The target was a DUF721 domain-containing protein from Betaproteobacteria.

This was its sequence: MTPPPKQQAHTRPLSEALGANAMLGNLLERLRESEARLRCVRQVLPPAMRAHVRGGVLDEEGWNLLVPNSAVAAKLRQCLPLIEQVLLEDGWRRVALRVKVQAPER

And this was the starting minibinder: SEALEILESIKKELAKGNHEKMMKLLDKLREELKKNPYSVEVLLKVLKILAKIAKKIKKNFSGFAAIEAVEKIAEIFDVIEEKIKQQ

Backbone model:
Amino acid sequence: MTPPPKQQAHTRPLSEALGANAMLGNLLERLRESEARLRCVRQVLPPAMRAHVRGGVLDEEGWNLLVPNSAVAAKLRQCLPLIEQVLLEDGWRRVALRVKVQAPER
Amino acid sequence: SEALEILESIKKELAKGNHEKMMKLLDKLREELKKNPYSVEVLLKVLKILAKIAKKIKKNFSGFAAIEAVEKIAEIFDVIEEKIKQQ
């Protein structure tokens, strides 16, 4: 009961392709969750701040909220208790919130 | 190969943070792989390079731009997988 030689010769490349697809699926899930959480967060941000806050990495350790400079970071940190509350009320699991300064995208 | 040349251009635009041009190059790569024959070994090399690119996307893009780019890479992975199955 051996598989055909051609299919057996391609088993490793197909396994590597499937592994890469699984990695991309996990990355996409985290990115989409970050954007969904950000949509929730924007509801409680001052309108002038909304365009400046972006969603970053979401992992088991926490979620990064990206801002363009330290002045926006300071304002966002003042909002963190409300942000955590609104995320929990919207049904999201609790994760640590981290404010990170990162230059704006081009 | 044409596919590998397109990949080098994609790396360049990722490093520059040029999302719009990177997306156009990803479309070009997808069409190149659909229309032209490549060996399994080249297809796997393209896949591995694209996987490295995907892991670096969050360094230069965030939010929806990062999602769009990774989604396009996933489409290319589907093309590569189908091409490997056909051989």

Every structure and every effect on binding came from computational prediction, and none was measured.

The first candidate had glutamate in place of Phe64, a residue on the binder's fourth helix that only grazed the target's Glu35. With this mutation, the binder was predicted to roughly match the starting design. The glutamate also made only a glancing contact with Glu35, so presumably neither side chain contributed much in this setting. The starting design remained the incumbent, the best design so far.

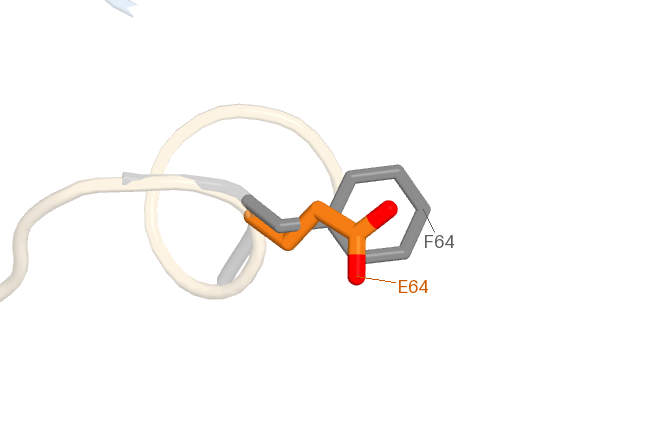
Glutamate (orange) in place of the binder's Phe64 (gray), with no target residue, otherwise blue, near enough to be drawn. In every panel, a dashed line is a polar contact in that particular model; the discussion ignores those that don't recur across predictions.

Next door on the same helix came alanine in place of Gly63, which had hardly reached the target's Glu35 and Gly55. With alanine, the modelled binder appeared to bind far more tightly. The new methyl group rested against Glu35, and the residue's backbone formed a hydrogen bond with that of Gly55, on a target strand. The binder's Phe64 and Ala65 also settled against the target's Glu35 and Glu105, respectively. Alanine favors a helix much more than glycine does, so it probably steadied the start of this helix while filling a small space. This candidate became the incumbent.

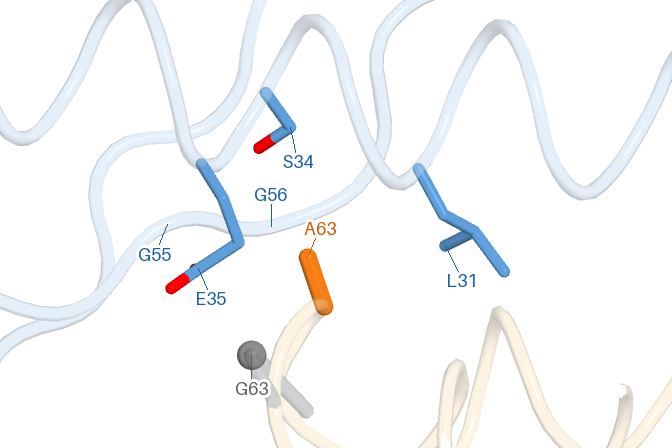
Alanine in place of the binder's Gly63, beside the target's Leu31, Ser34, Glu35 and Gly55.

The next mutation put valine in place of that new Ala63, with its contact to the target's Glu35 and its backbone bond to Gly55. Against the incumbent, valine was predicted to make a far poorer binder. It kept the hydrogen bond and actually touched more of the target, meeting Leu31, Ser34, Glu35 and Gly55. More contact evidently did not mean a better fit. Valine branches right beside the backbone, which suits a helix poorly and may have crowded this spot.

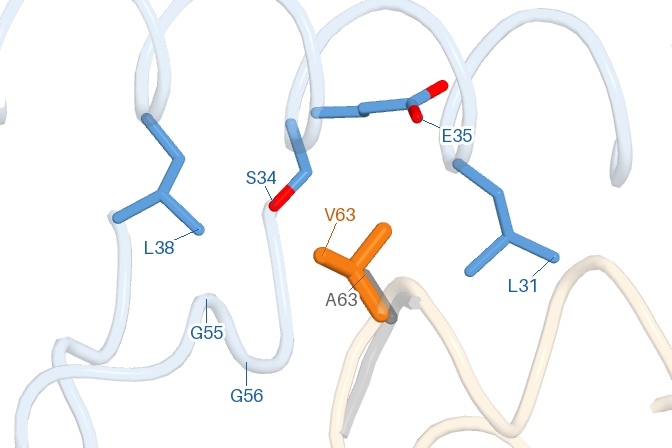
Valine in place of the binder's Ala63, among the target's Leu31, Ser34, Glu35, Leu38 and Gly55.

Then came leucine in place of Ala63, again at the contact with the target's Glu35 and Gly55. In the prediction, the leucine variant looked like a much worse binder than the incumbent. Leucine lay against the target's Ser34 and Glu35, but the bond to Gly55 was gone, and the neighboring binder loop lost contacts with the target's Arg54 and Glu105. Since leucine is comfortable in helices, bulk seemed the likeliest problem it shared with valine. Alanine stayed.

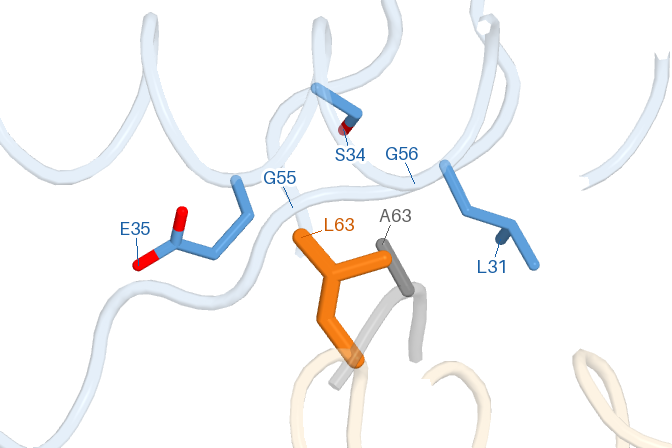
Leucine in place of the binder's Ala63, near the target's Leu31, Ser34, Glu35 and Gly55.

One helical turn along, a candidate carried glutamate in place of Ile67, which had leaned on the target's Leu31 and Arg32. Should the binder carry this mutation, its affinity was expected to fall. The glutamate still touched both residues and even added a salt bridge to Arg32, while the binder's Glu71 lost touch with the target's Leu28. One reading was that the new ion pair could not repay the cost of setting a charge against the hydrophobic Leu31.

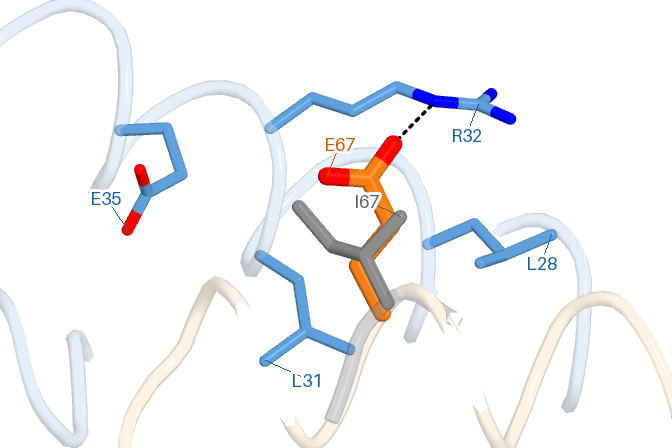
Glutamate in place of the binder's Ile67, facing the target's Leu28, Leu31, Arg32 and Glu35.

Near the far end of that helix, phenylalanine went in place of Ile84, which had sat against the target's Pro13 and Leu14. With the ring in place, the binder was predicted to underperform the incumbent by a wide margin. Phenylalanine kept both contacts and reached the target's Ala17 as well, so the contacts alone did not explain the drop. Perhaps the large, flat ring was the wrong shape for that surface.

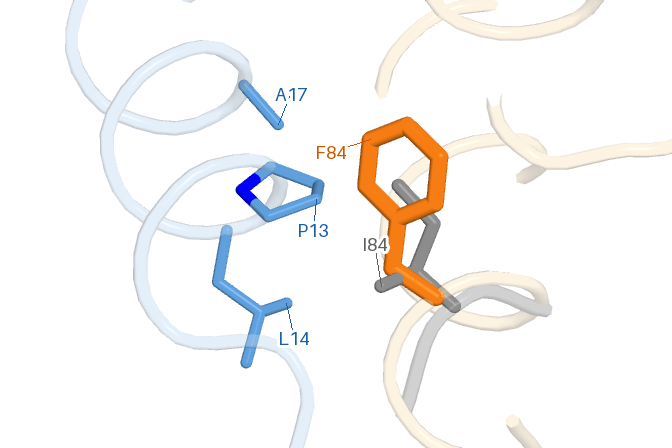
Phenylalanine in place of the binder's Ile84, with the target's Pro13, Leu14 and Ala17.

Another candidate had valine in place of Ile67, the binder residue lying across the target's Leu31 and Arg32. With valine, the binder appeared in the model to bind less tightly. The shorter side chain held on to Leu31 but no longer reached Arg32. Taken with the glutamate result, this suggested that the position needed both a hydrophobic character and enough length to span the two residues. Isoleucine was kept.

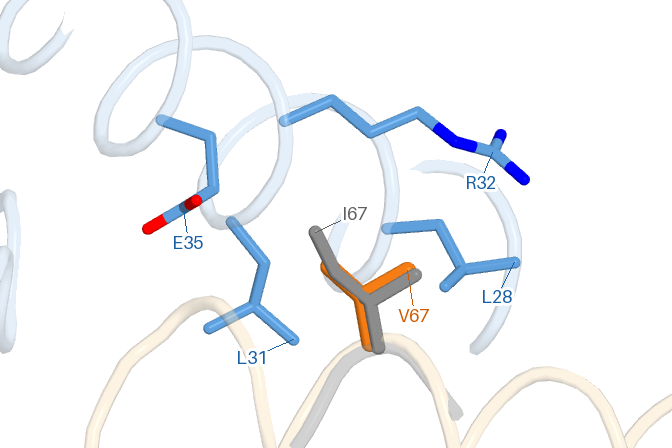
Valine in place of the binder's Ile67, opposite the target's Leu28, Leu31, Arg32 and Glu35.

In the loop before the binder's fourth helix came isoleucine in place of Phe61, which had rested on the target's Glu105. Relative to the incumbent, this mutation was predicted to leave a poorer binder. Isoleucine still touched Glu105, so no lost contact accounted for the result. The aromatic ring may simply have supported the loop's shape better.

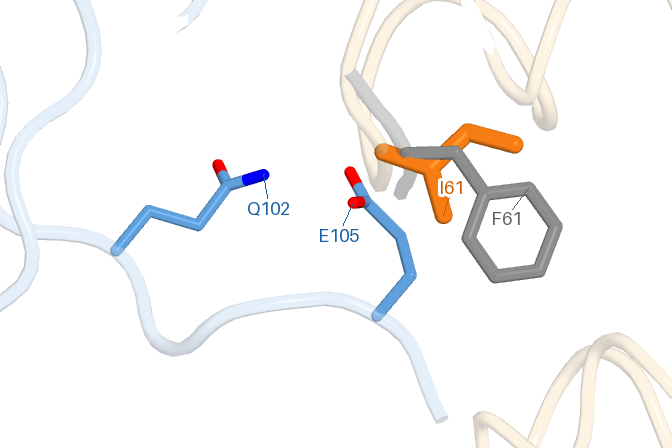
Isoleucine in place of the binder's Phe61, near the target's Gln102 and Glu105.

Back on the fourth helix, isoleucine went in place of Ala66, whose methyl group had met the target's Leu31. The isoleucine variant was computed to be a far worse binder than the incumbent. The prediction gave no reliable arrangement of the complex, so there were no new contacts to interpret. A reasonable guess was that the two proteins came too close here to admit a large, branched side chain.

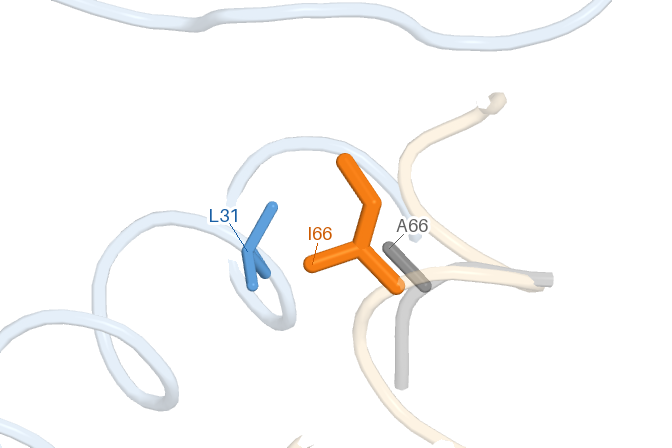
Isoleucine in place of the binder's Ala66, with the target's Leu31.

The following candidate had aspartate in place of Phe77, a fourth-helix residue that had covered the target's Ala20, Asn21 and Leu24. Were the binder to carry aspartate, its predicted affinity would hold about steady. Of those partners, aspartate kept only Leu24, and the salt bridge from the binder's Lys48 to the target's Glu16 disappeared. Meanwhile, the binder's Glu81 gained a contact with the target's Ala17 and a hydrogen bond to Asn21, which may have offset the losses. The incumbent kept its phenylalanine.

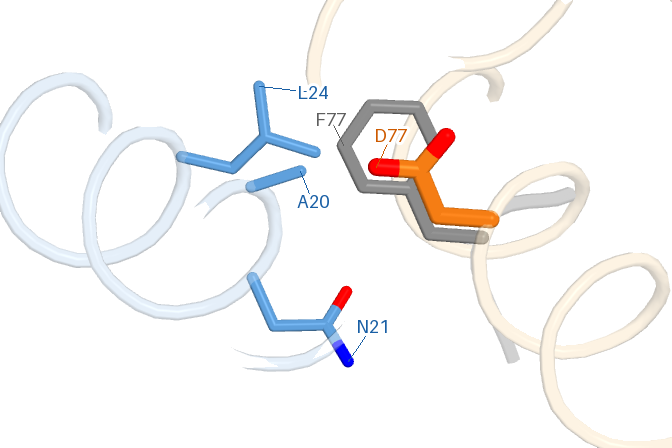
Aspartate in place of the binder's Phe77, beside the target's Ala20, Asn21 and Leu24.

Glutamate in place of Phe64 then came up again, this time in the binder carrying Ala63, where the ring lay against the target's Glu35. With this mutation in place, the binder was predicted to outperform the incumbent. The new glutamate sat close to Glu35, and like charges ordinarily repel, so the contacts did not explain the gain. Possibly it helped the binder itself, since a negative charge is favorable near the start of a helix. Whatever the cause, a mutation that had been neutral beside Gly63 looked useful beside Ala63. The new incumbent carried both Ala63 and Glu64.

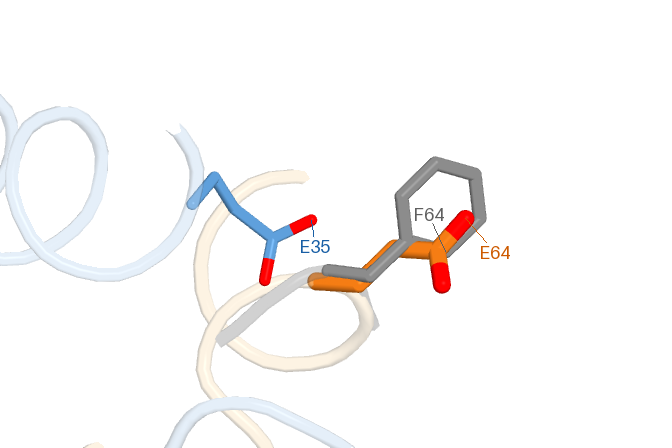
Glutamate in place of the binder's Phe64, next to the target's Glu35.

On that background came phenylalanine in place of Ile73, which had touched the target's Leu24 from the middle of the fourth helix. With phenylalanine, the modelled binder appeared to hold the target less tightly. The ring still met Leu24, and new contacts appeared elsewhere, including one between the binder's Lys58 and the target's Val57. Those changes offered no clear explanation, though accommodating the ring may have strained the surrounding packing.

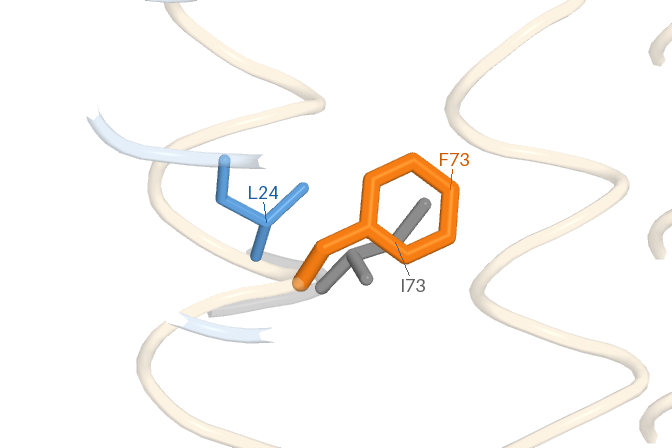
Phenylalanine in place of the binder's Ile73, alongside the target's Leu24.

Over on the binder's third helix, valine went in place of Leu47, which had nestled against the target's Ala17 and Ala20. Against the incumbent, this mutation was predicted to weaken binding. Valine lost Ala17 and only brushed Ala20. The binder's Lys48 also lost its salt bridge to the target's Glu16, although its Asp78 gained a hydrogen bond to the target's Asn21. Alanines project very little from a helix, so it probably took the length of leucine to reach them.

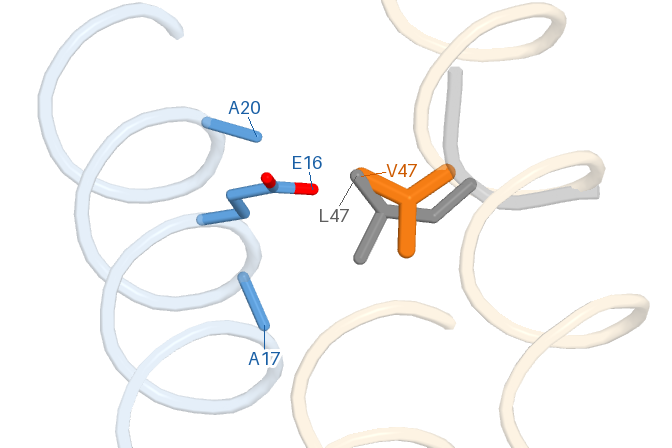
Valine in place of the binder's Leu47, facing the target's Glu16, Ala17 and Ala20.

The next candidate had leucine in place of Val70, a fourth-helix residue in contact with the target's Leu27 and Leu28. In the prediction, the leucine variant looked like a better binder than the incumbent. It kept both partners and extended to the target's Leu24 and Leu31. Nearby, the binder's Lys58 met Leu31, and its Ile67 picked up Leu28 as its Glu71 let go. The longer hydrophobic side chain seemed to fill this leucine-rich patch more completely. Leu70 joined Ala63 and Glu64 in the incumbent.

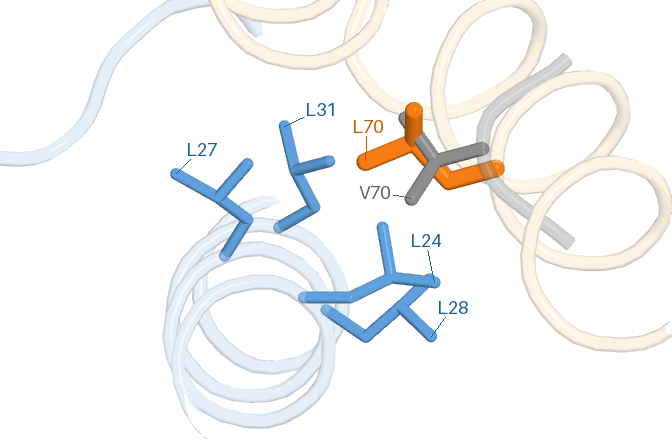
Leucine in place of the binder's Val70, among the target's Leu24, Leu27, Leu28 and Leu31.

Valine in place of Ala63 was then tried in this binder, where the alanine touched the target's Leu31 and Glu35 and bonded to the backbone of Gly55. Should the binder carry valine here, its affinity was expected to fall sharply. Valine pressed against the target's Leu31, Glu35, Gly55 and Gly56, but the hydrogen bond was lost, as were some binder contacts with the target's Glu105 and Arg106. Valine had fared badly earlier even with that bond intact, so crowding remained the more consistent explanation.

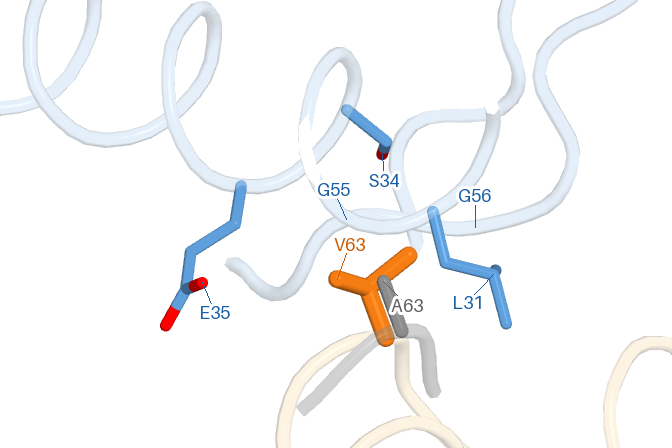
Valine in place of the binder's Ala63, with the target's Leu31, Ser34, Glu35, Gly55 and Gly56.

At the end of the binder's fourth helix came glutamine in place of Lys85, which had lain against the target's Leu14. With glutamine in place, the binder was predicted to do about as well as the incumbent. The contact with Leu14 persisted, though the binder's Ala63 slipped away from the target's Leu31. Both side chains can offer methylene groups to a leucine, so the charge probably mattered little. The mutation was not carried forward.

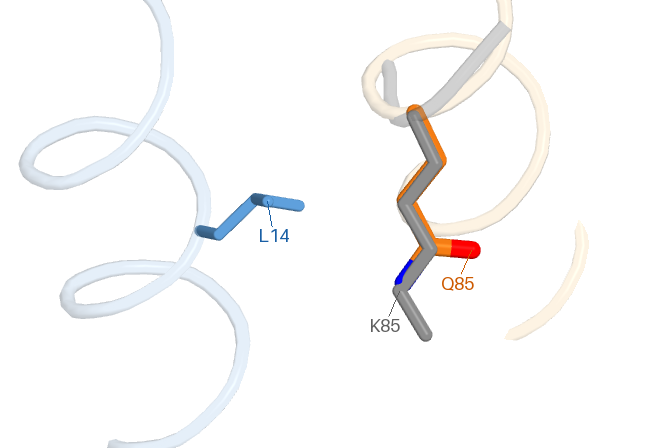
Glutamine in place of the binder's Lys85, beside the target's Leu14.

The best design overall therefore had alanine in place of Gly63, glutamate in place of Phe64 and leucine in place of Val70, and it was predicted to bind far better than the start.

This was its sequence: SEALEILESIKKELAKGNHEKMMKLLDKLREELKKNPYSVEVLLKVLKILAKIAKKIKKNFSAEAAIEALEKIAEIFDVIEEKIKQQ

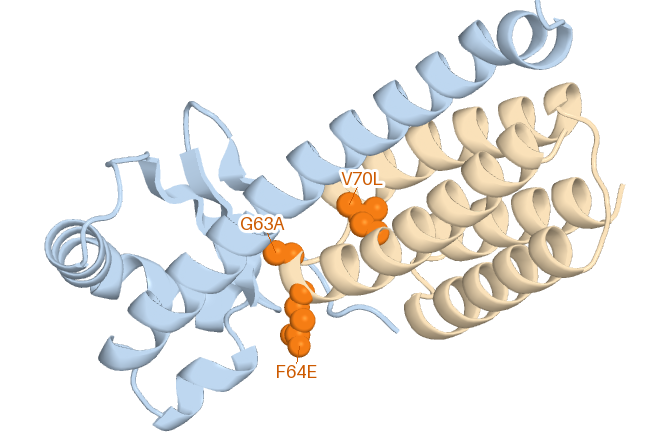
The whole final complex, with the target pale blue, the binder pale orange and the side chains that differ from the start as orange spheres.

So what did this target want from a binder? The predictions favored a helix laying well-sized hydrophobic side chains along the target's Leu24, Leu27, Leu28 and Leu31. On the binder, that meant leucine at 70, isoleucine at 67 and 73, and a small alanine at 66. They strongly favored alanine at binder position 63, where the backbone bonded to the target's Gly55, and with that alanine present they preferred glutamate to phenylalanine at 64. On the flanks, they favored keeping the binder's Leu47 against the target's Ala17 and Ala20, its Ile84 against the target's Pro13 and Leu14, and its Phe61 by the target's Glu105. Binder positions 77 and 85 each tolerated the one polar replacement tried.

What the predictions argued against in the binder was extra bulk at 63 or 66, phenylalanine at 73 or 84, shortening to valine at 47 or 67, and a negative charge at 67, even one that made a salt bridge.